Side-chain replacements in a nanobody directed at an HNH homing endonuclease

The target was an HNH homing endonuclease from Onchocercidae, or possibly one domain of it.

Target sequence: MTKELQCLLDQYPVFEYNERQKLRCTLTGHEIPSRFDQLDHYVKTSKFVRAWRMHQIMKEYGEYFDDIGPHEFGCKFTRKVIAKDPDDLLRHINGKRFKKGLEKEGDENGNYSSYVAETNRVARRMTGSSTDMKI

Starting nanobody, numbered sequentially: QVQLQESGGGLVQAGGSLRLSCAASGTLFRGNPVGWYRQAPGKEREFVAAIRLRSIIKYADSVKGRFTISRDNAKNTVYLQMNSLKPEDTAVYYCAVRAVSLVLNGLETYWGQGTQVTVSS

Co-folded model of the target and the binder:
């Protein structure tokens, strides 16, 4: 295992080695050789990028939605039906109605261990918009 | 453009107290979880405390009982009250907000510039 491969696996912690020493994506079921060039290519495919984006959104916001069908979520705050699509979800969770519902109703019983875990992961690697102190 | 600004750091004796503030723009603040992280020289940035909603709060084990995070939505500000400070709490303290980025088409963490806290023995 090269340093480059391990770095990429740490960036995308959704791969598992199988018994043949291949990598399986736990989000899509796709298997690839355990080489940097193969993993780097795969994580740039539209299929993986879509799955990864959905995974990240649902990890942090999934508790506010009901799975109501193969293609749809239901929002617990707004009662809206939203497509299982990263862009639709991002627009919805950034919307005023959702944010107002979260501030009002989300004072109860929430657990955001996923927020903490994901933010810790980003803190060790990179930020998108602020000065980051890496060593 | 700076969207997060920490303040309230400084030098304090062991056993003392400090209150950190994190001011955010209203669009970055509203409805988004806010956390405090710290980084000592030569170490990775580590979680201190987070507040997603006014009553939903998480602390690192090392600060439980000594630190209190709170949120003032009217001022778009999060506070970290740090009591019973120890030399081990010496670090740069960063505010972080996890929010949607339409530019990057995802959830992103936005960081402040940091404020130094130094606890002398």
């Amino acid at each position: 295992m090269t340093k480059e491969l391990q770095c990429l696996l740490d960036q995308y912690p959704v791969f598992e080695y199988n018994e043949r020493q291949k990598l399986r994506c736990t989000l899509t079921g796709h298997e690839i050789p355990s080489r940097f060039d193969q993993l780097d290519h795969y994580v740039k495919t539209s299929k993986f990028v879509r799955a990864w984006r959905m995974h990240q959104i649902m990890k942090e916001y999934g508790e506010y939605f009901d799975d109501i069908g193969p293609h749809e979520f239901g929002c617990k705050f707004t009662r809206k039906v939203i497509a299982k699509d990263p862009d639709d979800l991002l627009r919805h969770i950034n919307g005023k109605r959702f944010k107002k519902g979260l501030e009002k109703e989300g004072d109860e019983n929430g657990n955001y261990s996923s927020y903490v875990a994901e933010t810790n992961r980003v803190a060790r690697r990179m930020t998108g918009s602020s000065t980051d102190m890496k060593i | 453009q700076v969207q997060l600004q920490e303040s309230g750091g400084g030098l304090v004796q062991a056993g003392g107290s400090l209150r950190l503030s994190c001011a955010a723009s209203g669009t970055l603040f509203r409805g988004n979880p806010v956390g405090w992280y710290r980084q000592a020289p030569g170490k990775e940035r580590e979680f201190v405390a987070a507040i997603r909603l006014r009553s939903i709060i998480k602390y690192a084990d090392s600060v439980k009982g000594r630190f209190t995070i709170s949120r003032d939505n009217a001022k778009n500000t999060v506070y970290l009250q740090m009591n019973s400070l120890k030399p081990e709490d010496t670090a740069v303290y960063y505010c972080a907000v996890r929010a949607v980025s339409l530019v990057l088409n995802g959830l992103e963490t936005y960081w402040g510039q940091g404020t130094q806290v130094t606890v002398s023995s």

All structures and binding effects were predicted by computation, and none was measured experimentally.

1. Ser55Arg, in CDR2, left predicted affinity about the same. The serine had formed a hydrogen bond with the backbone of target Asp107, whereas the longer arginine found no lasting partner. The nanobody shifted and gave up several polar contacts, including the salt bridge from its framework Glu44 to target Arg124, at no evident cost. The starting design remained the template, the best design so far on which each variant was built.

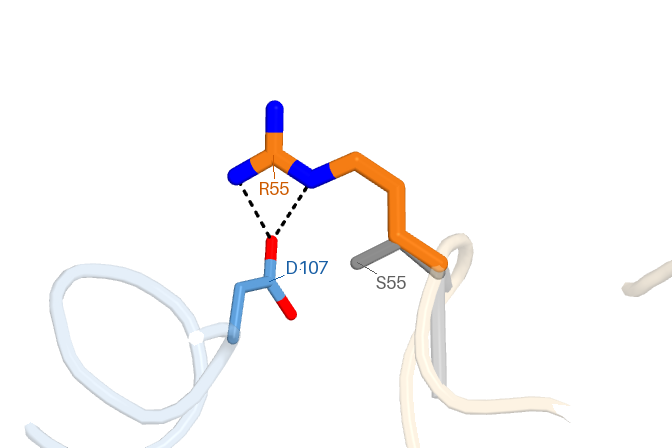
Ser55Arg beside target Asp107, with the old side chain in gray, the new one in orange and the target in blue. Dashes in these pictures mark polar contacts in a single prediction; the text follows the consensus of the predictions, so the two can differ.

2. With Gly31Asp in CDR1 and Arg52Gly in CDR2, the nanobody was far less likely to bind, by the model. Its Gly31 had made a backbone hydrogen bond to target Glu103, and its Arg52 had engaged target Tyr64 and Tyr112. The variant could not be placed reliably. Repulsion between the new aspartate and the glutamate, or loss of the arginine side chain, may have been responsible.

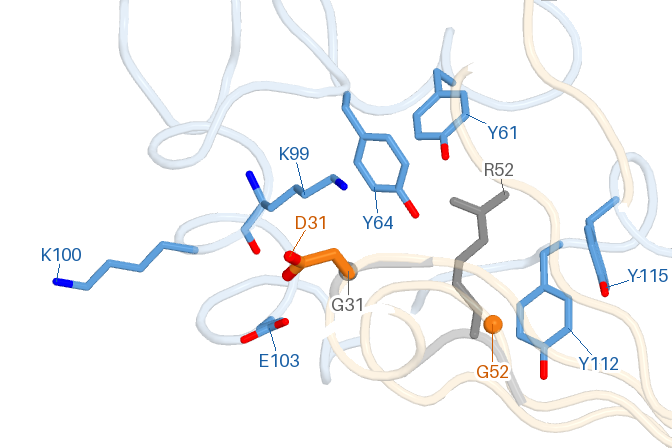
Gly31Asp and Arg52Gly laid onto the earlier pose, near target Tyr64, Glu103 and Tyr112.

3. When Ser55Arg was combined with Asn105Arg in CDR3, predicted affinity rose sharply. Binder Arg105 kept the backbone hydrogen bond to target Arg53, lay against that residue despite their shared positive charge, and formed a salt bridge with target Asp87. Binder Leu102 also settled against target Leu90 and Arg91. Since Ser55Arg alone had been neutral and again lacked a stable contact, the gain probably came from Arg105. Both replacements entered the template.

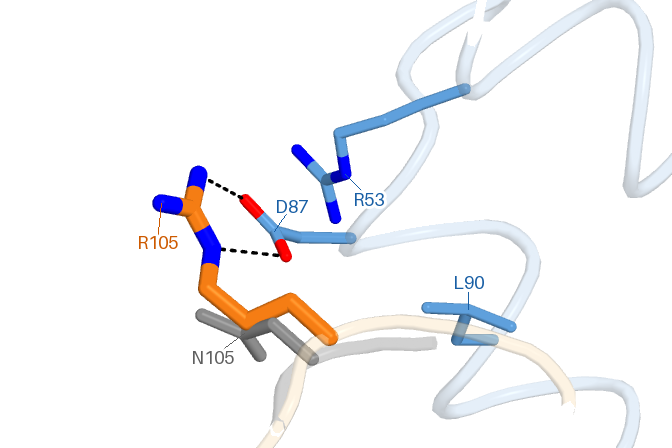
Asn105Arg with target Arg53, Asp87 and Leu90.

4. The CDR1 variant Pro33Thr ranked lower than the template. The proline had rested against target Tyr115, while the threonine, in a shifted pose, only grazed target Met133 and Ile135. A new contact between binder Thr109 and target Met133 did not compensate. The rigid, nonpolar proline ring may have suited the aromatic surface better, or helped to hold the loop in shape.

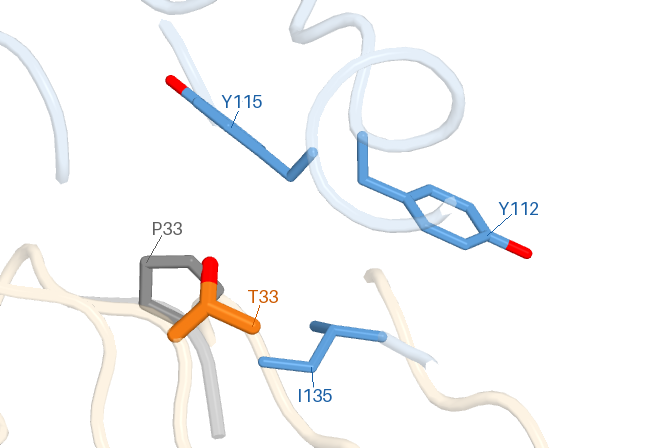
Pro33Thr with target Tyr112, Tyr115 and Ile135.

5. A variant carrying Ser101Asn and Arg105Leu, both in CDR3, was predicted to bind more weakly. Binder position 101 had no persistent contact before or after. Leucine at 105 preserved the backbone bond to target Arg53 but lost the packing there and, being uncharged, could not pair with target Asp87. These losses, with that of binder Leu102 against target Arg91, apparently outweighed a new salt bridge from binder Arg55 to target Glu108.

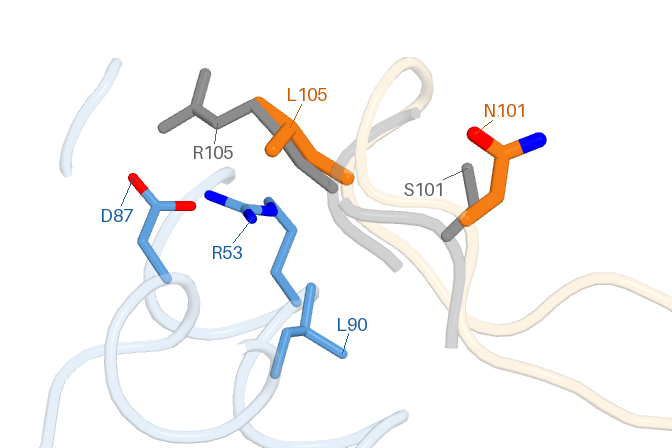
Ser101Asn and Arg105Leu with target Arg53, Asp87 and Leu90.

6. Leu107Ile, in CDR3, made no appreciable difference to the ranking. Like the leucine, the isoleucine lay against target Glu60 and Tyr61, and it also reached target Ile57, while binder Arg30 met target Lys99. This helical surface seemed to accept either aliphatic shape, and the added contacts brought no clear benefit. The template kept its leucine.

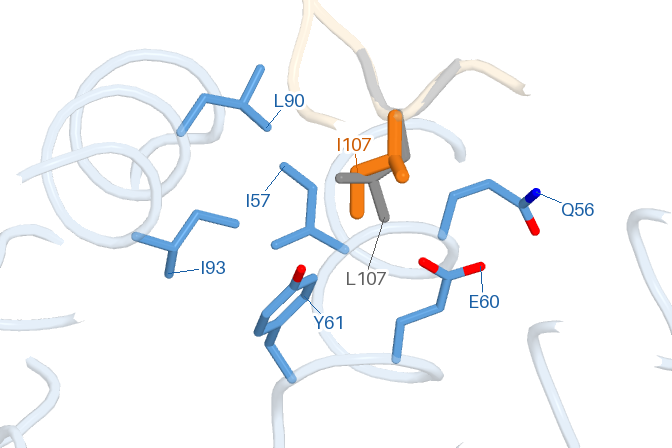
Leu107Ile among target Ile57, Glu60, Tyr61 and Leu90.

7. Predicted affinity fell steeply with the CDR3 pair Arg98Tyr and Arg105Gln. Binder Arg98 had formed salt bridges with target Glu60 and Glu118; the tyrosine still touched both, along with target Tyr115, but offered no charge. The glutamine retained only the backbone bond to target Arg53, and the pose moved. Removing positive charge from two acidic sites was a plausible cause, although the two replacements were not separated.

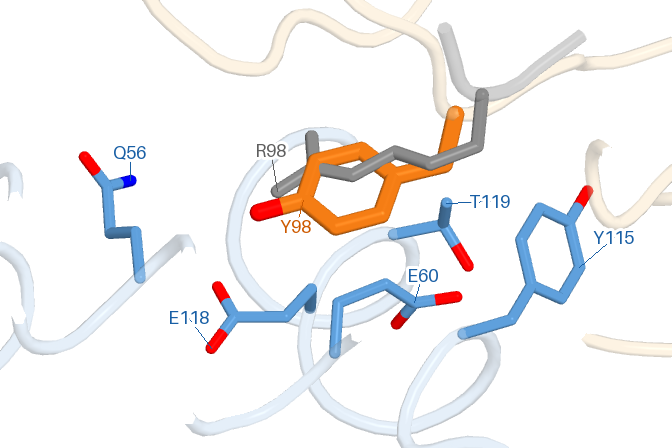
Arg98Tyr with target Glu60, Tyr115 and Glu118.

8. Arg105Thr on its own made the nanobody much less likely to bind, by the model. The backbone bond to target Arg53 survived, but the short, neutral threonine lost the packing on that residue and the salt bridge to target Asp87. As the pose changed, binder Leu102 also left target Leu90 and Arg91. This single replacement showed the importance of the arginine side chain, which may have anchored the neighbouring stretch of CDR3.

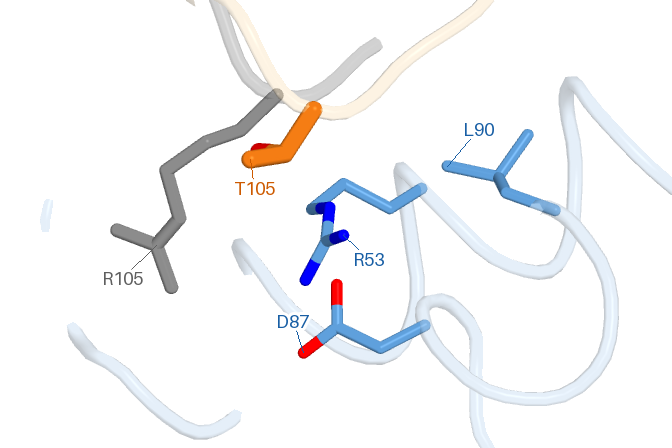
Arg105Thr with target Arg53, Asp87 and Leu90, the old binder laid onto the new pose.

9. Asn32Gln in CDR1, together with Gly106Ile in CDR3, ranked lower. Both positions were marginal to the interface before and after, the first brushing target Tyr61 and Lys99 and the second target Leu90. The nanobody moved, and its Leu53 exchanged target Glu103 for Glu105. The contacts did not explain the decline, though a branched residue in place of glycine can strain a loop.

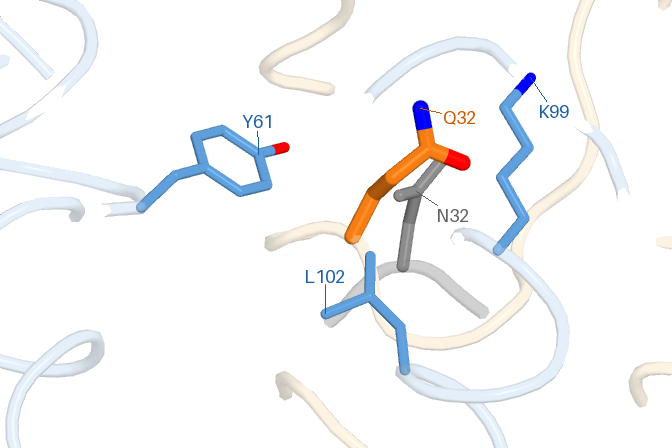
Asn32Gln with target Tyr61, Lys99 and Leu102.

10. The combination of Arg55Thr and Arg105Gln was predicted to bind more weakly. In CDR2, an arginine without a regular partner gave way to a threonine that only skimmed target Gly106. In CDR3, the glutamine again lacked the salt bridge to target Asp87 and the packing on target Arg53, the likelier cause. The decline was milder than in variant 7, suggesting that Arg98Tyr had carried a cost of its own there.

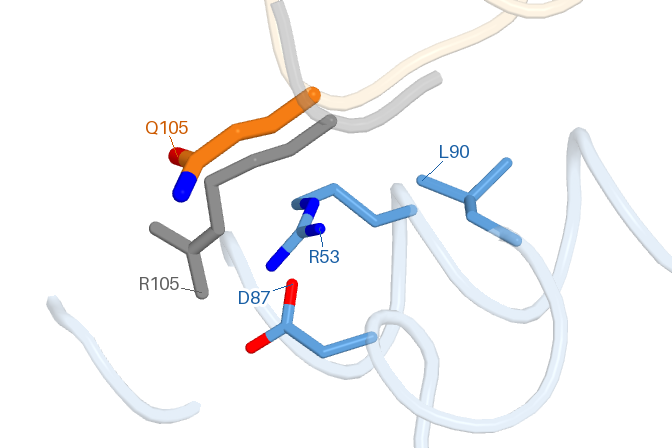
Arg105Gln with target Arg53, Asp87 and Leu90.

11. With Arg52Met and Ile56Thr, both in CDR2, the nanobody was predicted to bind more tightly. The old residues had both leaned on target Tyr112, and the isoleucine on target Asp107 too, yet neither new residue held a contact. Instead the pose changed, moving binder Leu53 from target Glu103 to Tyr61 and bringing binder Arg54 against target Tyr64. Releasing the old contacts may have let the loop reach a more suitable aromatic surface. Neither replacement could be credited alone, and both joined the template.

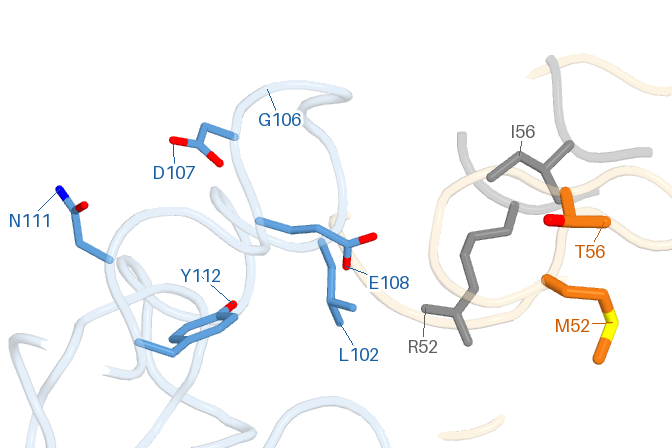
Arg52Met and Ile56Thr with target Asp107, Tyr112 and nearby residues.

12. The CDR3 replacements Arg98Thr and Leu102Ile caused a large fall in predicted affinity. The threonine lost the salt bridge to target Glu60. Binder Leu102 had fitted against target Leu90 and Arg91, whereas the isoleucine, which branches nearer the backbone, scarcely reached target Asn94. CDR2 was also repositioned, its Met52 taking over target Tyr61 and Tyr64 from binder Leu53 and Arg54. Either replacement, or both, could have driven the loss.

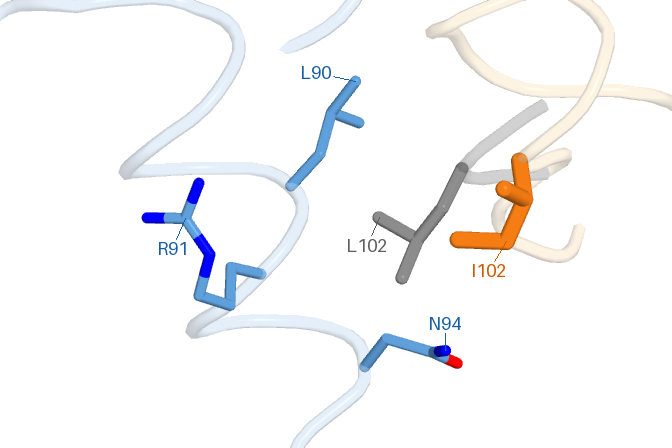
Binder Leu102Ile with target Leu90, Arg91 and Asn94.

13. Arg30Tyr, in CDR1, ranked higher than the template. The arginine had formed a salt bridge with target Glu103; the tyrosine gave this up but spread across target Lys99, Lys100 and Glu103, whose methylene groups probably suited a flat ring. In the adjusted pose, binder framework Arg71 paired with that glutamate instead, binder Arg55 paired with target Glu105, and binder Arg54 reached target Phe77. This variant became the template.

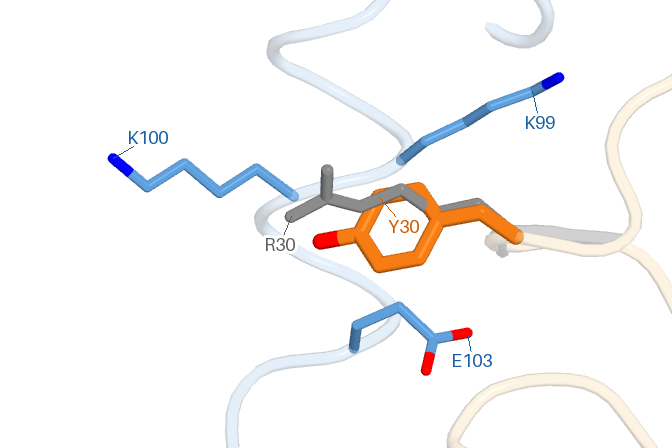
Arg30Tyr with target Lys99, Lys100 and Glu103.

14. After Tyr30Leu and Arg105Ile, the nanobody was far less likely to bind, by the model. No dependable pose emerged, so the new contacts were unknown. The replacements removed both the ring that had covered target Lys99, Lys100 and Glu103 and the charge that had paired with target Asp87. Hydrophobic bulk at both sites was apparently an inadequate substitute.

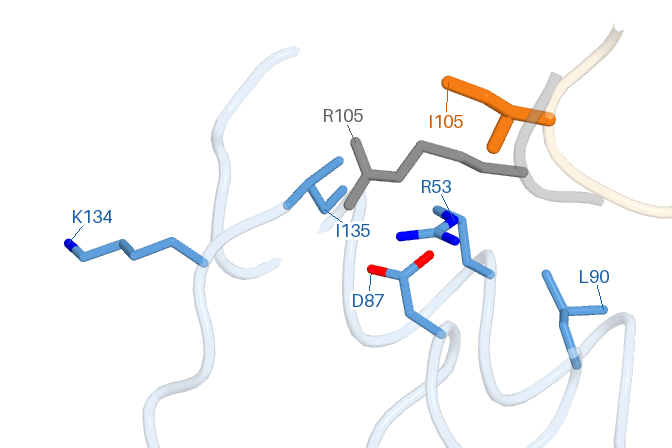
Arg105Ile laid onto the earlier pose, near target Arg53, Asp87 and Leu90.

15. Tyr30Asp with Arg105Tyr ranked far lower. The aspartate exchanged broad packing for a backbone hydrogen bond to target Lys99, and the new tyrosine kept only the backbone bond to target Arg53. The nanobody shifted toward target Tyr115 and Thr119, while its Leu102 left target Leu90 and Arg91 and its Arg55 parted from target Glu105. Weakening the hold of CDR1 and CDR3 together probably allowed this drift.

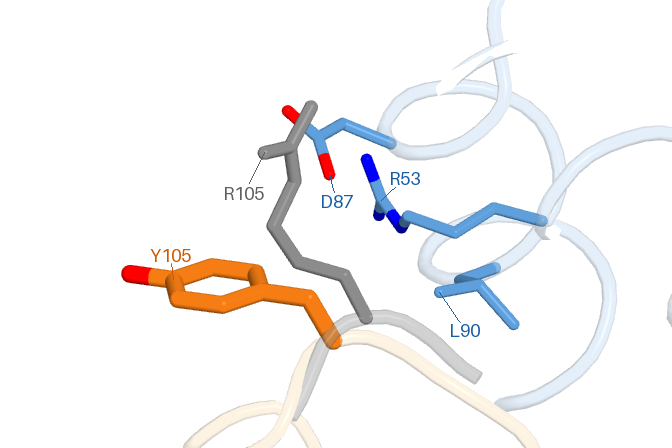
Arg105Tyr with target Arg53, Asp87 and Leu90, the old binder laid onto the new pose.

16. When Tyr30Arg was paired with Arg105Gly, predicted affinity fell. The restored arginine regained its salt bridge to target Glu103, but binder Gly31 and Arg71 lost their bonds to that residue, as though competing for it. Glycine at 105 kept the backbone bond to target Arg53 and had nothing to offer target Asp87. The contacts left unclear why this pair cost less than Arg105Thr had in an earlier template.

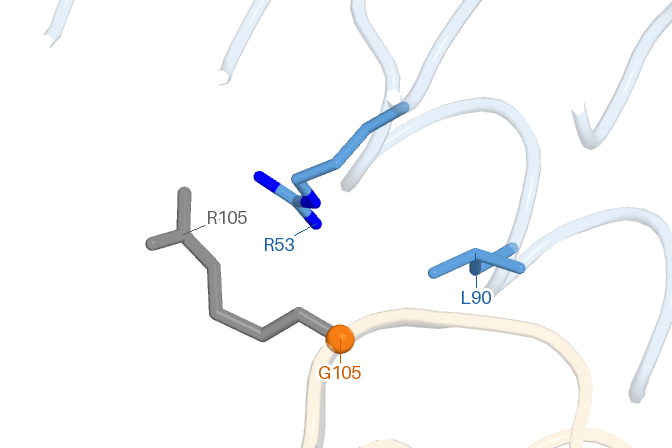
Arg105Gly with target Arg53 and Leu90, the old binder laid onto the new pose.

17. The CDR1 variant bearing Tyr30Trp and Gly31Tyr was predicted to bind much more weakly. The tryptophan covered only target Glu103, and the new tyrosine met target Lys99 but lacked the glycine's backbone bond to the glutamate. In the altered pose, binder Arg54 left target Phe77 and Leu102 and paired with target Glu63. Two large adjacent rings may have been too bulky to lie against this helix.

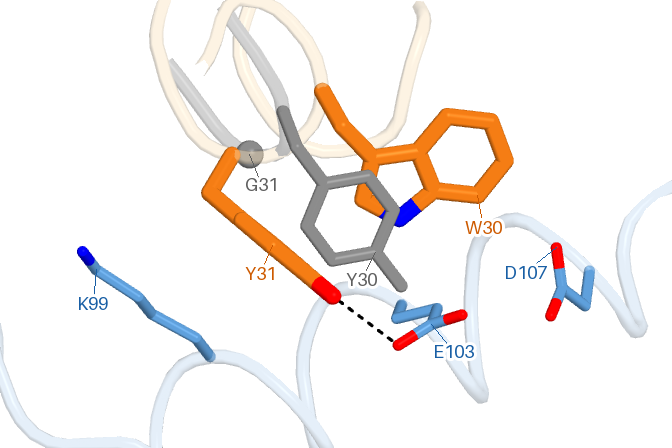
Tyr30Trp and Gly31Tyr with target Lys99, Glu103 and Asp107, the old binder laid onto the new pose.

18. Pro33Leu in CDR1 and Leu102Asn in CDR3 lowered predicted affinity greatly. The proline had only lightly touched target Tyr61, whereas the leucine lay against target Asn111 and Tyr115 in a shifted pose that cost CDR2 its packing on target Tyr61 and Tyr64. The polar asparagine lost hold of target Leu90 and Arg91, as expected if that patch needs a nonpolar partner. The two effects were not separable, and neither replacement was kept.

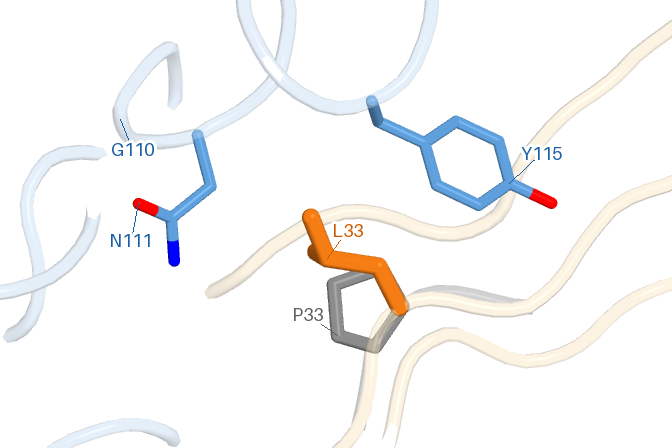
Pro33Leu with target Gly110, Asn111 and Tyr115, the old binder laid onto the new pose.

The best design overall was variant 13, which carried Arg30Tyr, Arg52Met, Ser55Arg, Ile56Thr and Asn105Arg. It ranked far higher than the starting nanobody, and its interface was predicted with confidence.

Final sequence: QVQLQESGGGLVQAGGSLRLSCAASGTLFYGNPVGWYRQAPGKEREFVAAIMLRRTIKYADSVKGRFTISRDNAKNTVYLQMNSLKPEDTAVYYCAVRAVSLVLRGLETYWGQGTQVTVSS

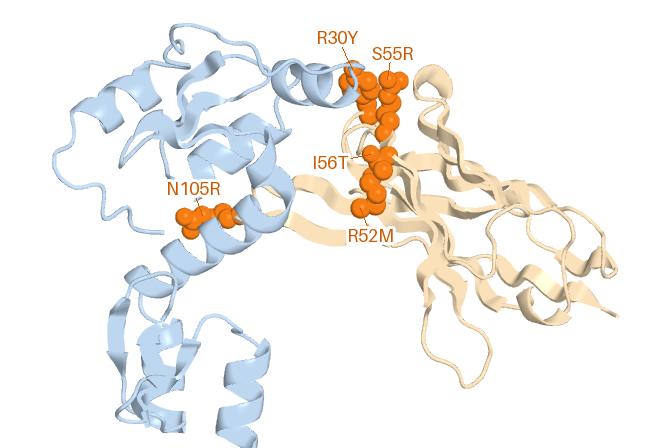
The final complex, with the target in pale blue, the binder in pale orange and the side chains that differ from the start as orange spheres.

The predictions favored a CDR3 that combined positive charge with aliphatic packing. The clearest preference was for arginine at binder position 105, paired with target Asp87; every variant that replaced it ranked lower. Binder Arg98 paired with target Glu60, and binder Val100 and Leu102 covered the helix around target Leu90, although positions 98 and 102 were changed only alongside others and position 100 was untested. At binder position 107, leucine and isoleucine served about equally against target Glu60 and Tyr61.

In CDR1, the predictions favored tyrosine at 30 across target Lys99, Lys100 and Glu103, with glycine retained at 31 and proline at 33. In CDR2, they favored methionine at 52 together with threonine at 56, leaving binder Leu53 and Arg54 on the patch formed by target Tyr61, Tyr64, Phe77 and Leu102. Binder Arg55 and Arg71 supplied positive charge to the acidic site at target Glu103 and Glu105. The changes to avoid, by the model, were neutralizing the CDR3 arginines, replacing binder Leu102 and crowding positions 30 and 31. New contacts around target Tyr115 did not make up for losses at the main site.